Interviewer: The target is a DUF3024 domain-containing protein from Chloroflexota: MNPTEYLIVIKTTIVANPIIASHQITRQRSSDYDAYIRVIASFIDNSRLEIMEYARITVEDDMELTRYSYHWMDSDNNLLIRWDNAEHYPDLPNFPYHLHDGDEKNVVPGEPMNISRVLDLIAERLEK

The starting nanobody, numbered sequentially, is: DVQLVESGGGLVQAGGSLRVSCAASGRTDILNYMGWFRQAPGKEREFVAAIDLLGGDTYYADSVKGRFTISRDSAKNTVYLQMNSLKPEDTAVYYCAASRSLDGSRIPRAGLYDYWGQGTQVTVSS

Folding the sequences together gives this model.
Amino acid sequence: MNPTEYLIVIKTTIVANPIIASHQITRQRSSDYDAYIRVIASFIDNSRLEIMEYARITVEDDMELTRYSYHWMDSDNNLLIRWDNAEHYPDLPNFPYHLHDGDEKNVVPGEPMNISRVLDLIAERLEK
Amino acid sequence: DVQLVESGGGLVQAGGSLRVSCAASGRTDILNYMGWFRQAPGKEREFVAAIDLLGGDTYYADSVKGRFTISRDSAKNTVYLQMNSLKPEDTAVYYCAASRSLDGSRIPRAGLYDYWGQGTQVTVSS
Repeated sequence: MNPTEYLIVIKTTIVANPIIASHQITRQRSSDYDAYIRVIASFIDNSRLEIMEYARITVEDDMELTRYSYHWMDSDNNLLIRWDNAEHYPDLPNFPYHLHDGDEKNVVPGEPMNISRVLDLIAERLEK
Repeated sequence: DVQLVESGGGLVQAGGSLRVSCAASGRTDILNYMGWFRQAPGKEREFVAAIDLLGGDTYYADSVKGRFTISRDSAKNTVYLQMNSLKPEDTAVYYCAASRSLDGSRIPRAGLYDYWGQGTQVTVSS
């Protein structure tokens, strides 16, 4: 998979997801070796997700998601959860993977994420 | 583990131009944003401009839009601020700043930035 094909997969994943009411791609770019995309998605409950992905081609000619931020917020832009892998909290278990739960300062250990996994988690939360 | 060094400040007449530079060294691979803040005597430090090092998007304070341009040379880990049509109110110490955060909603906030340079004086005379 090349960088351009990676962007197509991400956009297709967003378009195909039934909890997403609308979306806007605010930035995208690719080269022979990397891809970057930023999207704002609105959900059926009027909450929003700001998606940022940066992926690089590997030596095996596959794509690796190396940096990401998935910032979920309510209709008033209050933080619900942000999943990201910024190298900001080196003492946290499972570094660099973490999430901010309800408050920027409430940082909790996380797992590696991708857009499909984040959307599944949000869908579960919306069914409650 | 990241050092930022500004250069290029000086004295210029109103209407003139000046370019300031910020060289980053150390673990620059962990940075996501770089930008500029400024502080005039007796005033709070204020946001000037920033660049998303991954996506390339640029951000400007309203007071400098159309006059200032932020850019980067990724080969040299250097960020530039080209300042045109300078006014006496642009007189300040200009600080380079860099962030490890991926939170794009707080780019104008000083609290987003983990690393700061020593500052370079820009003085615009009437």

Designer: All structures and binding outcomes here are computed, not measured.

Interviewer: Would tyrosine 33 to threonine, leucine 102 to tyrosine and glycine 104 to proline change the nanobody's binding?

Designer: Yes, it's predicted to weaken. In CDR1, Thr33 loses the tyrosine's hydrogen bond to target Arg38. In CDR3, Tyr102 bonds to that arginine but leaves target Ala86, and Pro104 meets target Glu50. No single mutation can be blamed, and the start remains the working design.

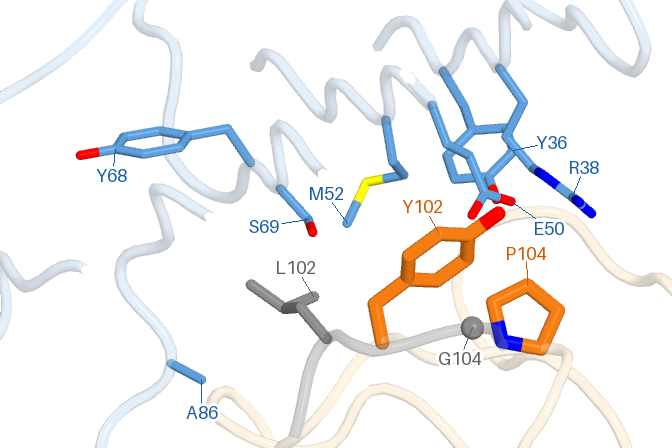
Leucine 102 to tyrosine and glycine 104 to proline near target Arg38, Glu50 and Met52, with old side chains gray, new ones orange and target residues blue. Here and below, any dashes link polar atoms that lie close in one sampled model; the text counts only contacts that most of the models share.

Interviewer: Tell me plainly: do tyrosine 33 to phenylalanine, arginine 100 to valine and aspartate 103 to methionine help or harm?

Designer: They help, in the prediction, and become the working design. Phe33 only grazes target Arg38. Val100 gives up the arginine's hydrogen bonds but still rests on target His88. Met103 trades a salt bridge with target Arg82 for packing against it and His71. Removing a negative charge near target Glu104 may contribute.

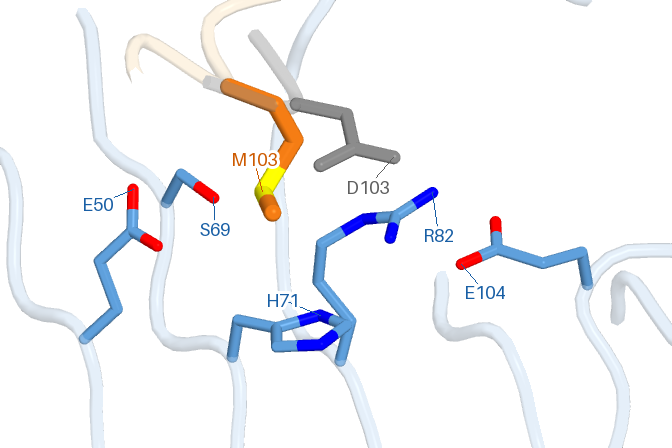
Aspartate 103 to methionine near target His71, Arg82 and Glu104.

Interviewer: Which way does binding move with isoleucine 30 to serine, isoleucine 107 to alanine and glycine 111 to glutamate?

Designer: Upward, as modelled, so all three carry forward. Ser30 largely lets go of target Glu87, and positions 107 and 111 have no stable contact before or after. CDR1 loses bonds to the target, while Asp57 in CDR2 gains target Tyr36 and Arg38. The mutated residues' own contacts don't explain the gain.

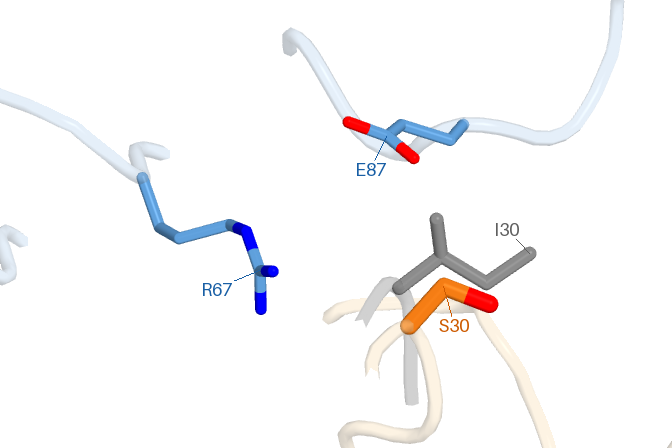
Isoleucine 30 to serine near target Arg67 and Glu87.

Interviewer: Would I regret ordering valine 100 to phenylalanine, leucine 102 to tyrosine and arginine 106 to histidine?

Designer: Probably; predicted binding is far worse. In CDR3, Phe100 and Tyr102 both lose target Ala86, though Tyr102 again bonds to Arg38. His106 hydrogen-bonds to target His71 but gives up the arginine's packing on Arg82 and salt bridge to Glu104. The shorter, mostly neutral histidine may be a poor substitute.

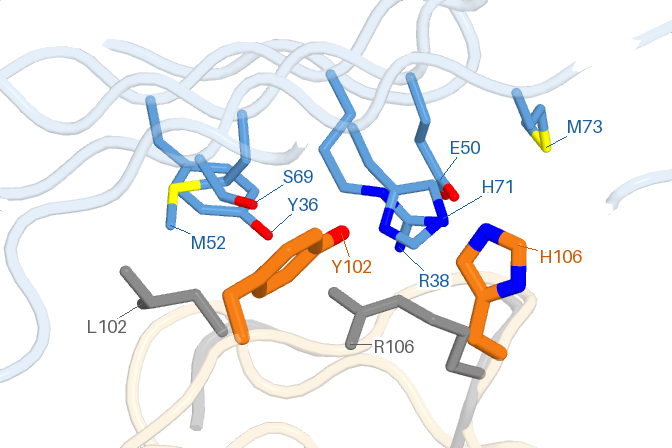
Leucine 102 to tyrosine and arginine 106 to histidine near target Arg38, Met52 and His71.

Interviewer: What would you expect from aspartate 29 to tryptophan?

Designer: Weaker binding, likely. This CDR1 aspartate only brushes target Arg67, and the large ring merely skims Arg67 and Glu87. Meanwhile, binder Val100 loses target Ala86 and Glu87, and binder Arg106 loses its salt bridge, so the cost may be indirect.

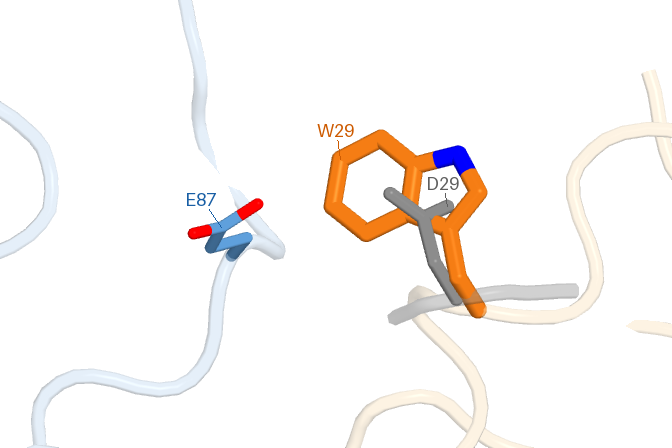
Aspartate 29 to tryptophan near target Glu87.

Interviewer: Any benefit from asparagine 32 to glutamate, glycine 55 to asparagine and tyrosine 59 to phenylalanine?

Designer: None. The prediction is far worse, with no reliable binding arrangement. Previously, Asn32 grazed target Arg67, while in CDR2 Gly55's backbone bonded to target Arg27 and Tyr59 to Arg38. Phenylalanine lacks the hydroxyl for that bond, and asparagine restricts the backbone more than glycine, but either explanation is tentative.

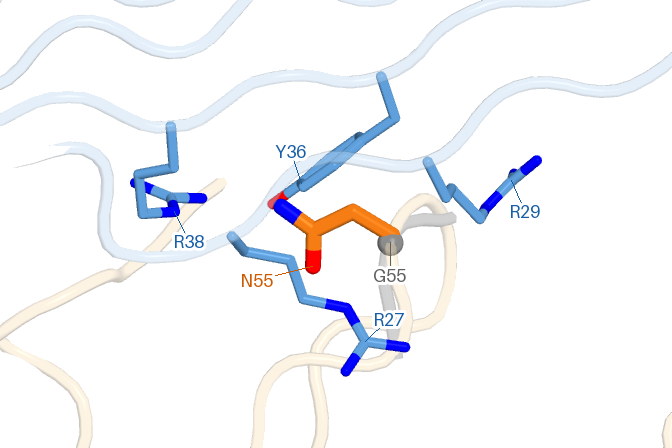
Glycine 55 to asparagine, laid onto the earlier pose, near target Arg27, Arg29 and Tyr36.

Interviewer: Would aspartate 114 to glutamate bind any differently from the working design?

Designer: Yes, more weakly, by prediction. Both acids at this CDR3 position hydrogen-bond to and lie against target His88. Binder Val100 loses target Ala86 and Glu87, so the extra length may nudge the loop, though gains elsewhere leave the cause unclear.

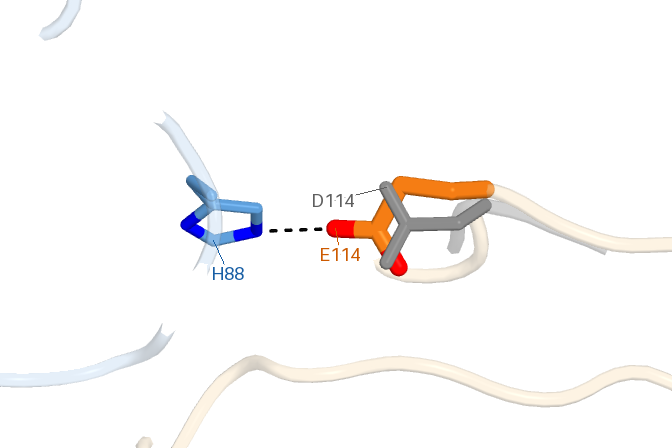
Aspartate 114 to glutamate beside target His88.

Interviewer: Do aspartate 57 to tryptophan, leucine 102 to glutamine and arginine 109 to threonine help or harm?

Designer: They harm predicted binding badly. Trp57 still lies on target Arg27 and Tyr36, but loses the hydrogen bond to Tyr36 and salt bridge to Arg38. Polar Gln102 bonds to target Arg38 and keeps Met52, yet leaves Ser69 and Ala86. Thr109 forfeits a salt bridge with target Glu104. Any of these losses could matter.

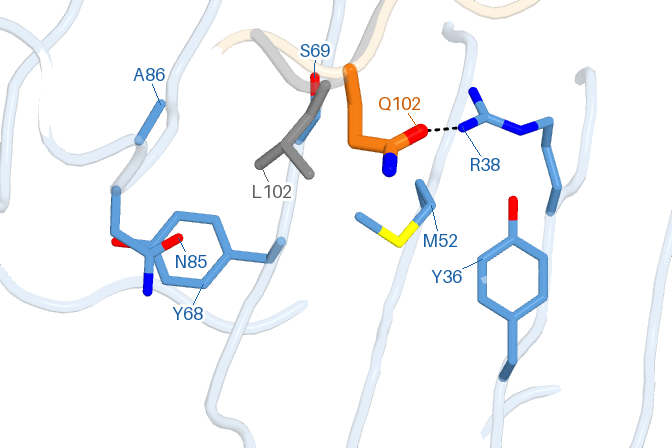
Leucine 102 to glutamine near target Arg38, Met52, Ser69 and Ala86.

Interviewer: For arginine 106 to glutamate alone, which direction?

Designer: Sharply downward in the prediction, with no convincing placement on the target. The arginine lies along target His71 and Arg82 and pairs with Glu104. Reversing the charge might suit Arg82, but probably repels Glu104 and sacrifices the long side chain's packing.

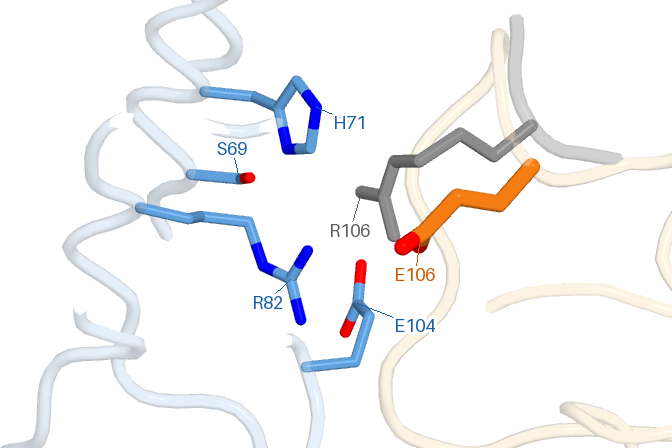
Arginine 106 to glutamate, laid onto the earlier pose, near target His71, Arg82 and Glu104.

Interviewer: Is asparagine 32 to leucine an order I'd regret?

Designer: No, it improves predicted binding and joins the working design. Where asparagine hardly reached target Arg67, this CDR1 leucine packs against it, plausibly using the nonpolar stretch of the arginine's side chain. Binder Leu102 also settles onto target Arg67 and Tyr68. The gain comes even though binder Asp52 and Asp57 lose their salt bridges to target Arg38.

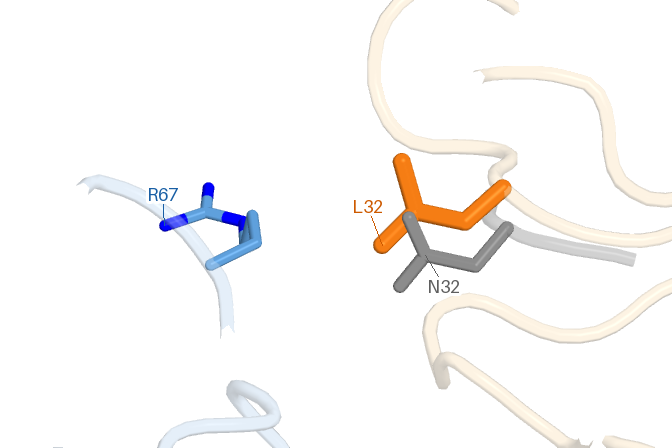
Asparagine 32 to leucine beside target Arg67.

Interviewer: What should I expect from glycine 55 to glutamate?

Designer: Expect much weaker binding. Glu55 keeps the backbone bond to target Arg27, adds a salt bridge to Arg29 and touches Tyr36. But binder Asp52 loses its hold on target Tyr36, and binder Leu54 loses its backbone bond to Arg29. A side chain here seems to displace its CDR2 neighbours, even when its charge suits the target.

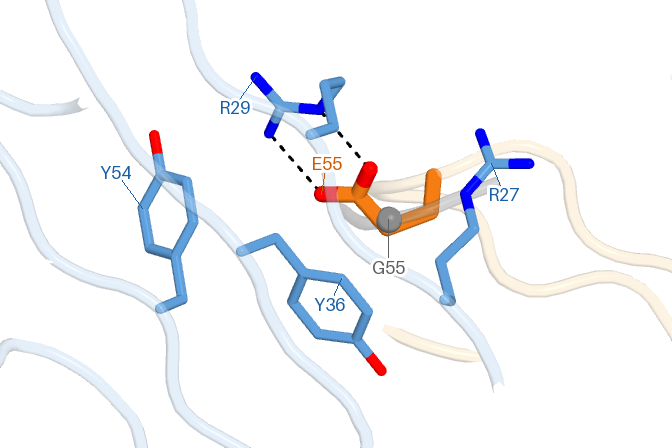
Glycine 55 to glutamate near target Arg27, Arg29 and Tyr36.

Interviewer: Any benefit from serine 30 to isoleucine, valine 100 to arginine and methionine 103 to aspartate?

Designer: None; restoring these starting residues is a large predicted liability, leaving no dependable pose. In the working design, Ser30 has no lasting contact, Val100 rests on target His88, and Met103 skims target Glu50 and Met52. An aspartate near Glu50 could be repelled, but the mutations aren't separated.

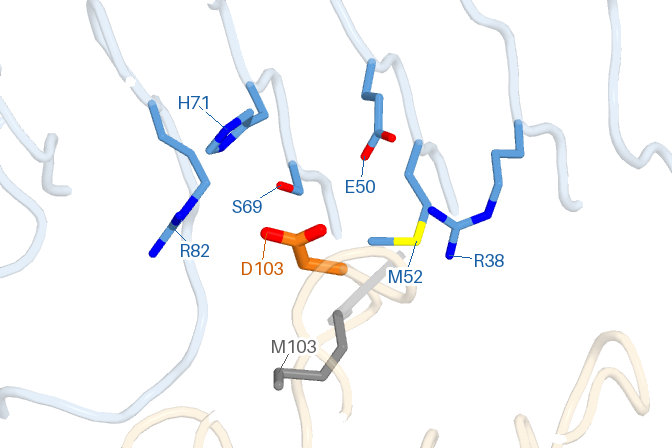
Methionine 103 to aspartate near target Glu50, Met52 and Arg82.

Interviewer: Would leucine 54 to valine, glycine 104 to arginine and serine 105 to lysine alter binding?

Designer: Yes, it's predicted to be much weaker, and the nanobody sits differently. Shorter Val54 keeps target Tyr54 but loses Tyr36, Arg67 and the backbone bond to Arg29. Lys105 loses the serine's hydrogen bonds to target Glu50. Arg104 reaches target Tyr33, Asp34 and Tyr54, away from where the glycine sat. These new contacts apparently don't compensate.

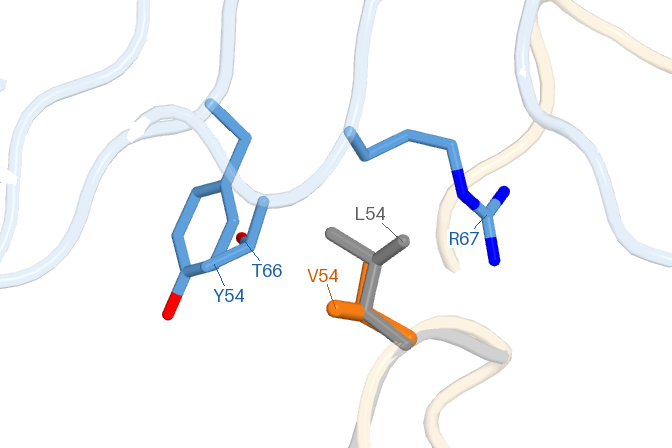
Leucine 54 to valine, with the old binder laid onto the new pose, near target Tyr54, Thr66 and Arg67.

Interviewer: Plainly, do glycine 55 to phenylalanine, arginine 106 to tyrosine and arginine 109 to proline help or harm?

Designer: They harm the prediction greatly, and no trustworthy arrangement emerges. Gly55 bonded to target Arg27, Arg106 held target Ser69, His71 and Arg82, and Arg109 only grazed target Glu104. Positions 55 and 106 each suffered from a lone substitution earlier, so both are suspects, and proline may also distort CDR3.

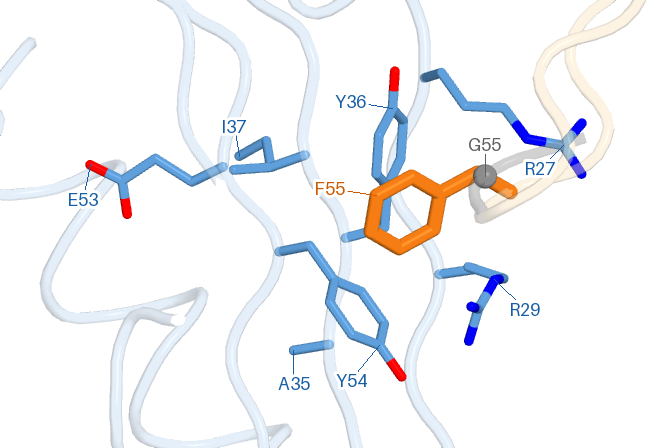
Glycine 55 to phenylalanine, laid onto the earlier pose, near target Arg27, Arg29 and Tyr36.

Interviewer: Which direction for serine 101 to threonine, leucine 102 to isoleucine and serine 105 to glycine?

Designer: Steeply downward, as computed. Position 101 barely meets the target either way. Ile102 keeps target Met52, Arg67 and Tyr68 and adds Ser69. Gly105 retains the backbone bond to target Glu50 but loses the side-chain one. That loss, or a changed CDR3 shape, may contribute, though the contacts hardly explain so large a drop.

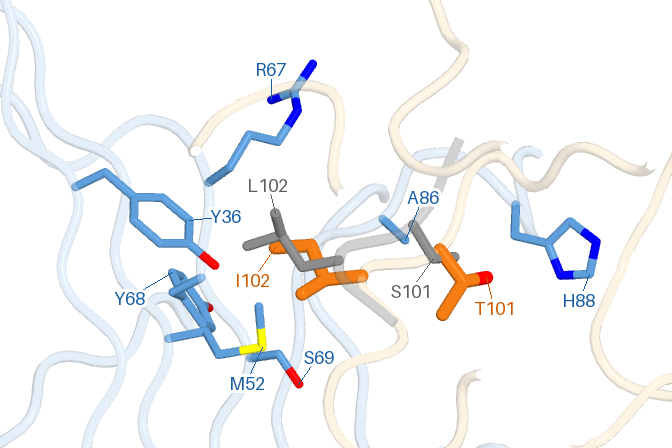
Leucine 102 to isoleucine and serine 101 to threonine near target Met52, Arg67, Tyr68 and Ala86.

Interviewer: Which design is best overall?

Designer: The one that added leucine 32. It also carries Ser30, Phe33, Val100, Met103, Ala107 and Glu111, and is predicted to bind far better than the start, with a confidently modelled interface.

Its sequence is: DVQLVESGGGLVQAGGSLRVSCAASGRTDSLLFMGWFRQAPGKEREFVAAIDLLGGDTYYADSVKGRFTISRDSAKNTVYLQMNSLKPEDTAVYYCAASVSLMGSRAPRAELYDYWGQGTQVTVSS

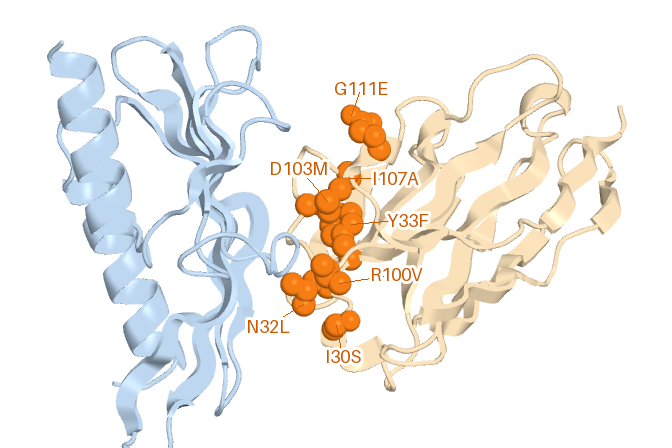
The final complex, with the target pale blue, the binder pale orange and side chains that differ from the start as orange spheres.

Interviewer: So what does this target want from a binder?

Designer: The predictions favor nonpolar packing along its strands, with well-placed hydrogen bonds. The clearest evidence, from single mutations, supports leucine at binder position 32 against target Arg67, glycine at 55 beside target Arg27, arginine at 106 over target His71 and Arg82, and the short aspartate at 114 against target His88.

Less certainly, they favor keeping binder Leu54 and Leu102 for packing around target Arg67, and small, nonpolar Val100 on target His88. Binder Asp52 and Asp57 supply hydrogen bonds to target Tyr36, binder Tyr59 to target Arg38, and binder Ser105 to target Glu50.

Avoid tryptophan at binder position 29, side chains at 55, and acids at 106 or possibly 103. A new salt bridge is no predicted bargain if neighbouring residues lose their hold.